# Editing an antibody against an N-acetyltransferase domain

A lone cysteine sat in a loop of the binding site, just ahead of a helix. It belonged to the target, an N-acetyltransferase domain-containing protein, and the site ran from there across several strands to an acidic loop. The binder was an antibody Fv. All structures and binding effects described here were computed, and none was measured.

Target sequence: MTDGRGELIDKADENRFEQDFNSEGGAGQVWADYAVRGDARMILHVEADHALRGSGAAGRFMQALAERARETGMKLYPQCSYAVAWHKRHPDYDDVLA

Starting design: VH: QVQLQESGPGLVKPSETLSLTCTVSGFSVSSDSWHWVRQAPGKGLEWLGVIFIGGVTDYNTPFTSRLTISVDTSKNQFSLKLSSVTAADTAVYYCARLDPGTLDHWGQGTLVTVSS VL: EIVLTQSPDFQSVTPKEKVTITCRASQSVGGGVHWYQQKPDQSPKLLIKHSSVLQSGIPSRFSGSGSGTDFTLTINSLEAEDAATYYCQQRGYIDFTFGQGTKLEIK

Binder residues carry HC or LC for the heavy or light chain, and unprefixed residues belong to the target. Numbering is sequential along each chain.

At the start, the second heavy-chain binding loop, CDR-H2, covered the cysteine's end of the site. HC I53 lay against Q79, C80 and V84, HC F52 against M42 and Q79, and HC V56 against Y77, while HC D58 formed a salt bridge with R37. In CDR-H3, HC P100 rested on D33 and L44. The light chain made backbone hydrogen bonds from LC G31 to D13, LC G92 to N15 and V36, and LC I94 to V36.

Each mutant was built from, and compared with, the best design so far: the incumbent.

## Mutant 1

With HC D99K and LC G30A/G31R, the modelled interface deteriorated sharply. HC D99 had grazed L44 and H45, while the two glycines lay beside the acidic loop, LC G31 bonding to the D13 backbone. Added positive charge might seem suited to that loop, but no reliable pose emerged to show what happened.

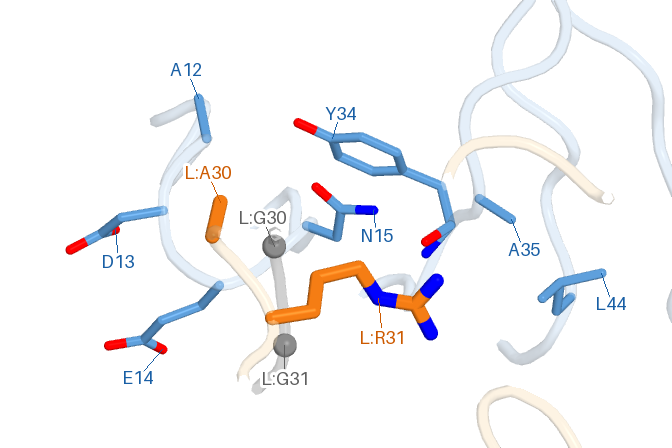
LC G30A/G31R laid onto the incumbent's pose near D13, E14 and N15, with old side chains gray, new ones orange and target residues blue. Throughout, dashed lines are the polar contacts of just the one model drawn; only those that persist from model to model count as bonds in the text.

## Mutant 2

HC V56L/P100I with LC G92V was predicted to be severely damaging. The original residues had touched Y77, covered D33 and L44, and bonded to N15 and V36, respectively. The mutant could not be placed with confidence, so crowding by the larger side chains was only a possible cause.

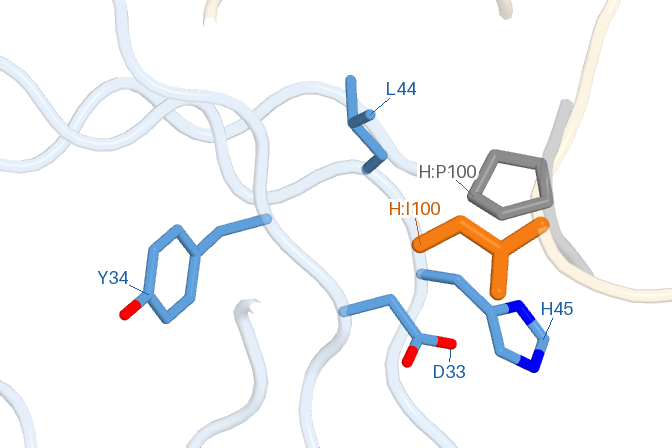
HC P100I laid onto the incumbent's pose beside D33, L44 and H45.

## Mutant 3

HC I53V/V56N/G101T was predicted to be tolerated, leaving things about level, and the starting design stayed. The shorter HC V53 kept C80 but lost Q79 and V84. Meanwhile, the polar HC N56 and HC T101 gained hydrogen bonds to Y77 and H45, respectively. Gains and losses may have cancelled.

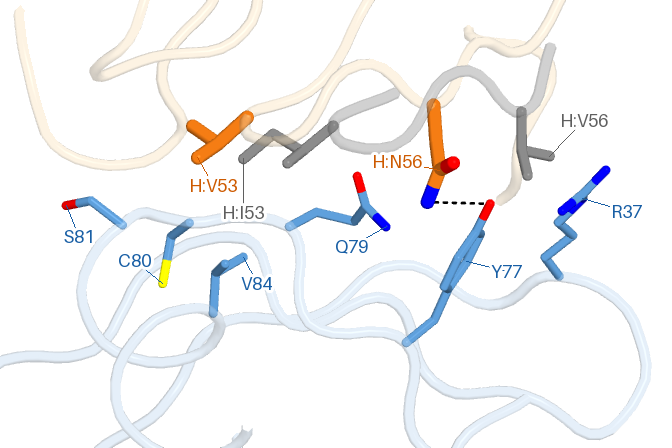
HC I53V/V56N with Y77, Q79, C80 and V84.

## Mutant 4

Predicted affinity decreased steeply with HC F52Q and LC G31K/G92Q. The edits removed the ring lying on M42 and Q79 and put long side chains on two glycines whose backbones had bonded to the target. Without a trustworthy pose, the cause remained open.

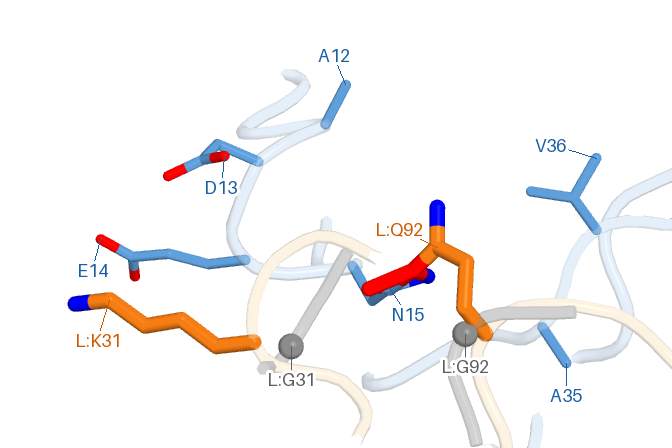
LC G31K/G92Q with D13, E14, N15 and V36.

## Mutant 5

Combining HC S31R with LC R91S/Y93R decreased predicted affinity. LC Y93 had rested against V36, which the arginine only brushed, plausibly a poorer match for a hydrophobic side chain. HC R31 lost the serine's faint touch on S81, and LC S91 stayed marginal at A35. Elsewhere, LC G31 gained a backbone bond with E14, but HC P100 came off D33.

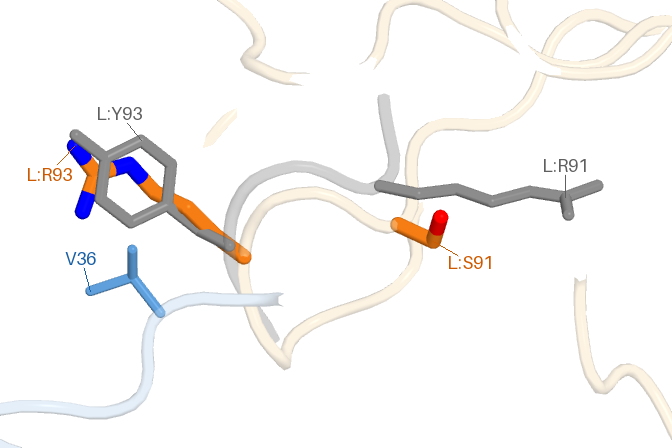
LC R91S/Y93R shown with V36.

## Mutant 6

The modelled interface deteriorated with HC D99L and LC R91W/G92I. The first two positions hardly met the target before or after. LC I92 leaned on N15 but lost the glycine's bonds to N15 and V36. The backbone bonds of LC G31 and LC I94 went too, as did HC P100's contact with D33. A branched side chain may have held the light chain too far away for these short-range bonds.

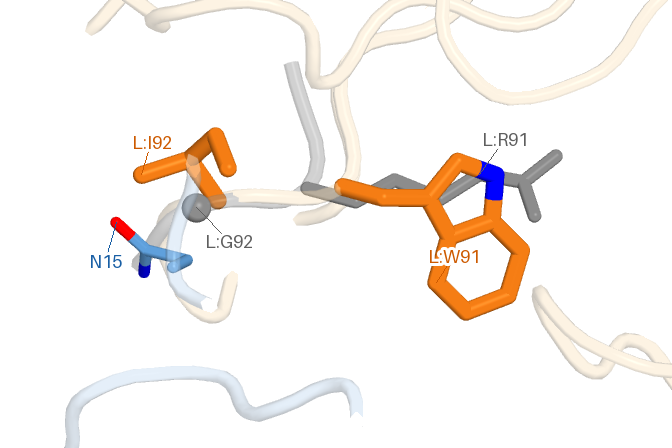
LC R91W/G92I shown with N15.

## Mutant 7

HC F52Y with LC G30R was predicted to be damaging. The pose shifted, and LC R30 formed a salt bridge with the target's D92, outside the acidic loop that the glycine had skimmed. HC Y52 kept Q79 but traded M42 for V84, while HC I53 lost V84 and HC P100 lost D33. The new charge pair apparently did not repay the disturbed packing.

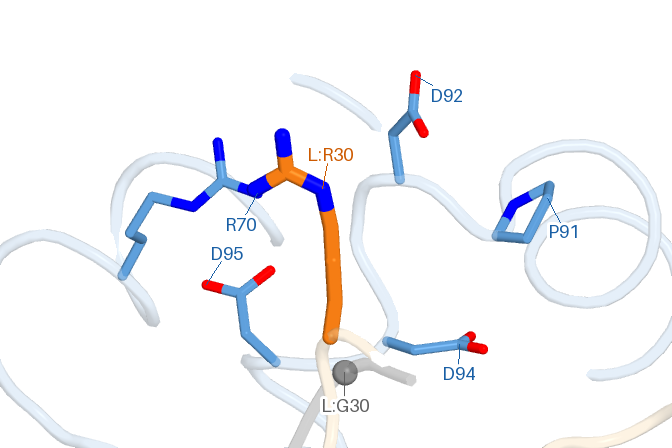
LC G30R near the target's P91, D92 and D94, with the old binder laid onto the new pose.

## Mutant 8

After HC F52L and LC G31A, predicted affinity decreased. The leucine preserved the ring's contacts with M42 and Q79 and added Y77. However, LC A31 no longer bonded to the D13 backbone, and HC P100 slipped off D33. Those losses may have outweighed the extra contact, though neither edit was tested alone.

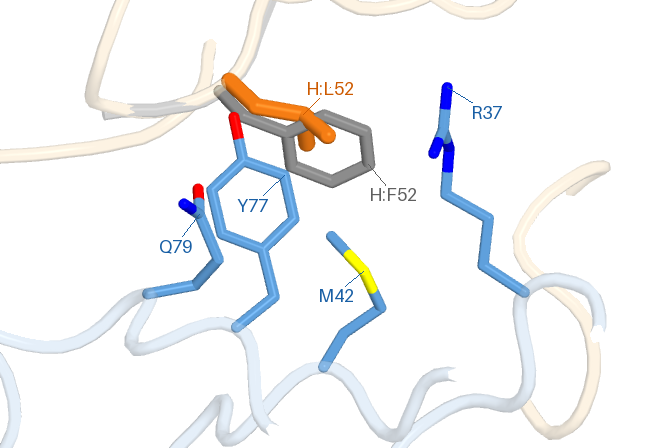
HC F52L among R37, M42, Y77 and Q79.

## Mutant 9

HC I53L/D99P with LC G31N made the modelled interface deteriorate. HC L53 held Q79 and C80 but missed V84, and HC P99 gave up the aspartate's slight contacts with L44 and H45. The light chain gained ground: LC N31 kept the D13 bond and reached E14, and LC F96 met A35. This suggested that the cost lay in the heavy chain, through lost packing or proline's constraint on the loop.

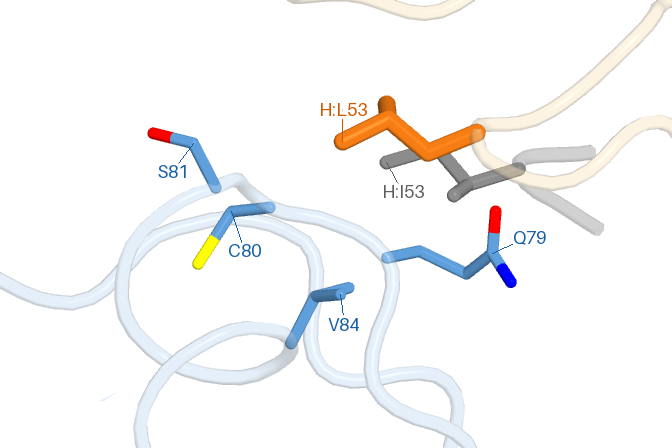
HC I53L with Q79, C80, S81 and V84.

## Mutant 10

With LC G31D/G92A, predicted affinity increased, and this mutant became the incumbent. Both positions kept their backbone bonds, to D13 and to N15 and V36. LC D31 also settled against E14, despite their like charges, and LC F96 gained contact with A35. Modest side chains seemed to add packing while sparing the hydrogen bonds, although the two edits' contributions could not be separated.

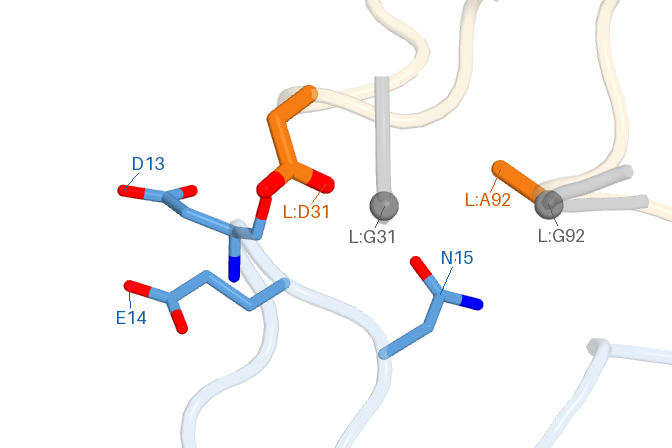
LC G31D/G92A beside D13, E14 and N15.

## Mutant 11

HC S33I/F52G/I53V was predicted to be advantageous, and all three edits were carried forward. Where the serine had only grazed Q79, HC I33 covered L44, Q79 and C80. HC G52 exchanged the ring's packing for a backbone bond to Q79. HC V53 bonded to the Q79 backbone and lay against C80, S81 and V84, though it lacked a bond to Y77 that the isoleucine had made in the incumbent.

Further backbone bonds formed from HC V56 to Q79 and from HC T57 to Y77, and HC D58 reached M42. Removing the ring probably let CDR-H2 draw closer while HC I33 supplied hydrophobic bulk from another loop.

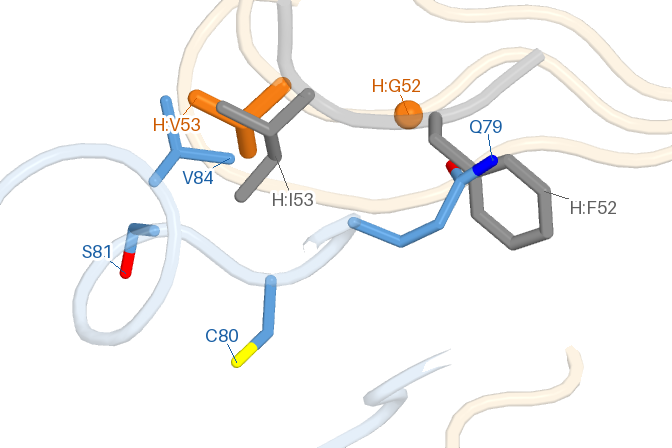
HC F52G/I53V with Q79, C80, S81 and V84, the old binder laid onto the new pose.

## Mutant 12

The reversions HC I33S/V53I and LC D31G greatly decreased predicted affinity. HC S33 scarcely reached Q79, HC I53 retained only C80, and LC G31 lost the D13 bond. HC G52 and HC V56 also lost their bonds to Q79, and HC D58 left M42. HC G52 therefore seemed insufficient without the residues that had accompanied it.

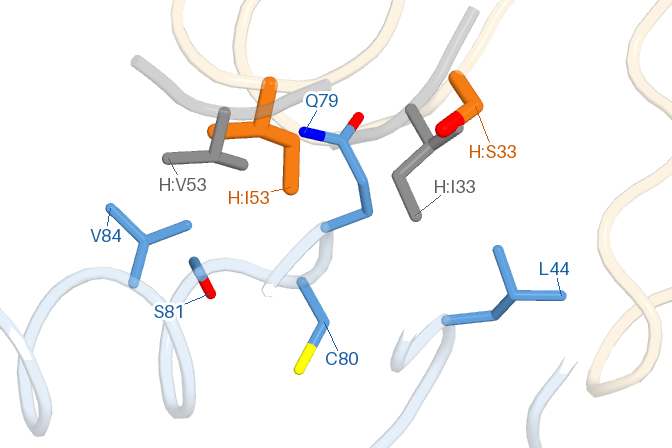
HC I33S/V53I with L44, Q79, C80 and V84.

## Mutant 13

HC G52A/Y59L with LC V29P was predicted to be highly damaging. The backbones of HC G52 and HC Y59 had bonded to Q79 and R37, while LC V29 had just brushed N15. Even a methyl group might have crowded Q79, but there was no dependable pose, and either other edit could have distorted a loop.

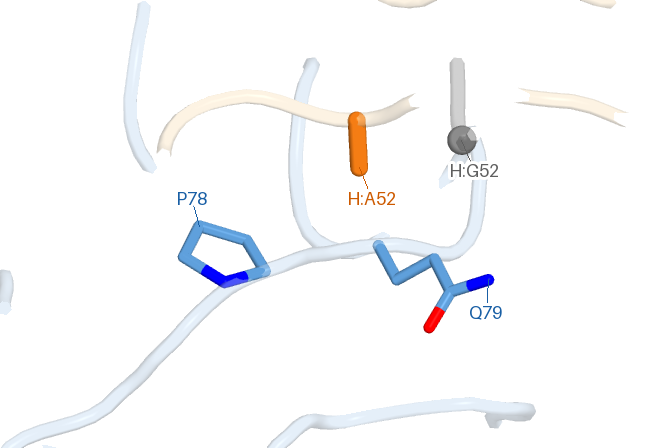
HC G52A beside P78 and Q79.

## Mutant 14

Under HC V50Y and LC A92L, the modelled interface deteriorated badly. The tyrosine pressed on L44 and Q79, where the valine had made little contact. Although HC V56 now lay against Q79, the backbone bonds from HC G52, HC V56 and HC T57 disappeared. LC L92 kept the V36 bond but merely touched N15 instead of bonding to it. Extra bulk appeared to buy packing at the expense of hydrogen bonds.

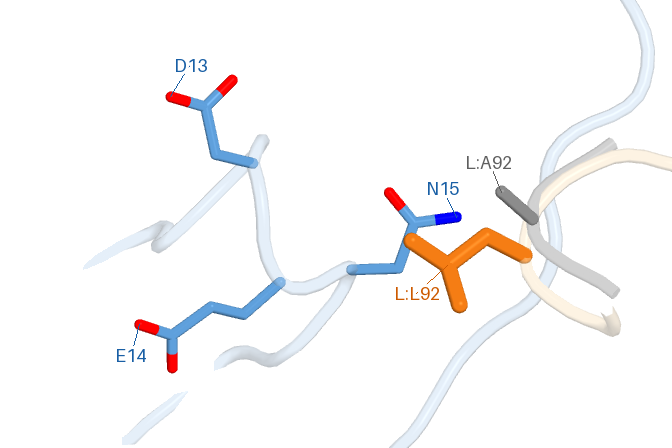
LC A92L near D13, E14 and N15.

## Mutant 15

HC G52R with LC V29A brought a large decrease in predicted affinity. Arginine plausibly had no room where the glycine had approached Q79. LC V29 had been peripheral at N15, though it may have supported its own loop. The pose was too uncertain to distinguish these explanations.

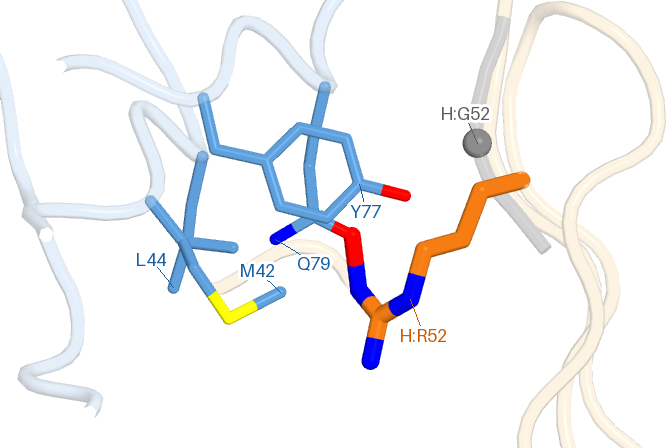
HC G52R among M42, L44, Y77 and Q79.

## Mutant 16

The modelled interface improved with HC V56N and LC G32A/F96W, making this the new incumbent. HC N56 kept the valine's contact with Y77 and backbone bond to Q79, and its amide added a bond to the P78 backbone, something valine's side chain cannot do. LC W96 lay on L44 where the phenylalanine had met A35, and LC A32 gained a faint touch on N15. HC D58 lost a contact with Y77. Both the new bond and the larger ring may have helped.

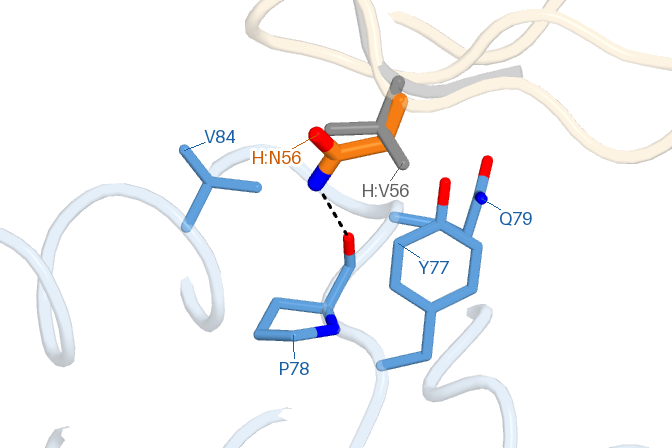
HC V56N with Y77, P78, Q79 and V84.

## Mutant 17

For HC G54A/D58A/P100K, predicted affinity decreased sharply. HC A58 kept M42 but lost the aspartate's packing and salt bridge with R37. HC K100 only skimmed H45 and E47, whereas the proline had covered D33, L44 and H45. HC G52's bond to Q79 also vanished. New contacts from HC A54 to V84, HC L98 to L44 and LC R91 to the Y34 backbone did not compensate.

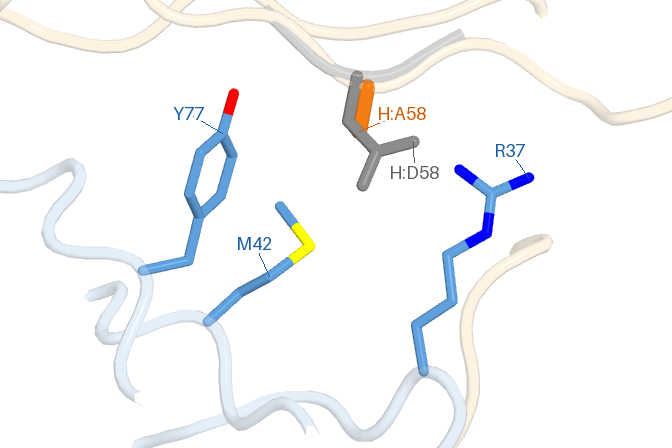
HC D58A beside R37, M42 and Y77.

## Mutant 18

HC S31E/P100K with LC R91Y was predicted to be damaging. HC E31 stayed marginal at S81, as did LC Y91 at Y34 and A35. Of the proline's partners, HC K100 retained only H45. Once again HC L98 gained L44 and HC G52 lost its Q79 bond, hinting that the shared lysine edit unsettled a fit suited to proline's compact ring.

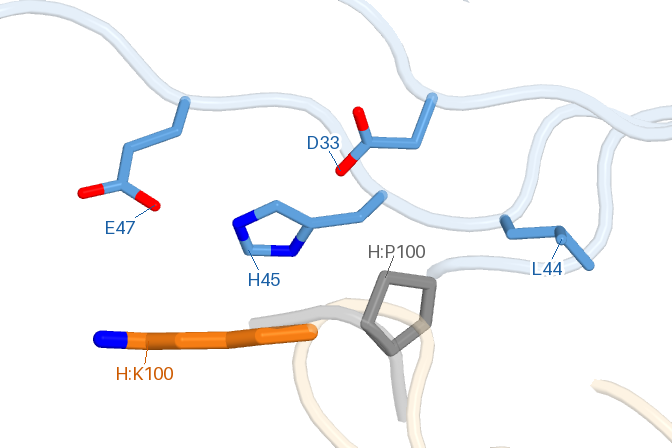
HC P100K with D33, L44, H45 and E47.

## The final design

Mutant 16 was the best overall, with predicted affinity far above the start and a confidently modelled interface. It carried HC S33I/F52G/I53V/V56N and LC G31D/G32A/G92A/F96W, accumulated from mutants 10, 11 and 16.

Final sequence: VH: QVQLQESGPGLVKPSETLSLTCTVSGFSVSSDIWHWVRQAPGKGLEWLGVIGVGGNTDYNTPFTSRLTISVDTSKNQFSLKLSSVTAADTAVYYCARLDPGTLDHWGQGTLVTVSS VL: EIVLTQSPDFQSVTPKEKVTITCRASQSVGDAVHWYQQKPDQSPKLLIKHSSVLQSGIPSRFSGSGSGTDFTLTINSLEAEDAATYYCQQRAYIDWTFGQGTKLEIK

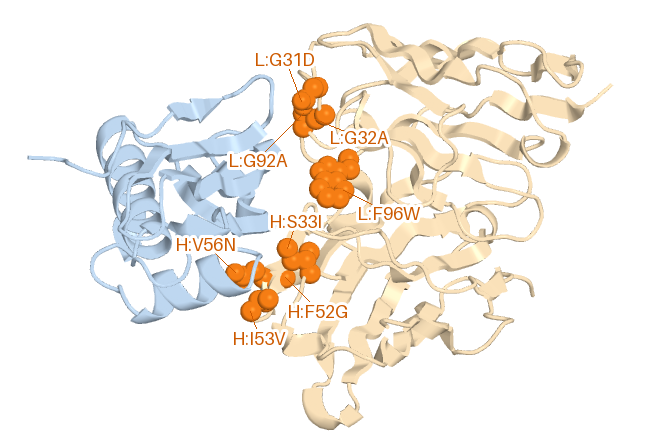
The final complex, with the target pale blue, the binder pale orange and side chains that differ from the start as orange spheres.

## What this target wanted

The predictions favored a CDR-H2 backbone drawn close to the stretch from Y77 to C80. That meant glycine at HC 52 together with valine at HC 53 and a hydrophobic isoleucine at HC 33. At HC 56, an amide could reach the P78 backbone while still resting on Y77.

Across the strands, they favored acidic residues at HC 58 and LC 95, both paired with R37 in the final model. Nonpolar surface completed the fit: compact HC P100 and aromatic LC W96 on L44, LC Y93 on V36, and LC I94 on A35, R37 and M42. Backbone bonds to D13, N15 and V36 anchored the light chain, with aspartate at LC 31 and a small alanine at LC 92.

The predictions argued against large side chains at LC 92, added bulk at HC 50 or HC 52 once the loop had closed in, lysine at HC 100, loss of the HC 58 acid, and positive charge at LC 30 or LC 31. Because edits always came in groups, these preferences were inferences from combinations. Overall, the models favored added packing that left the network of backbone hydrogen bonds in place or extended it.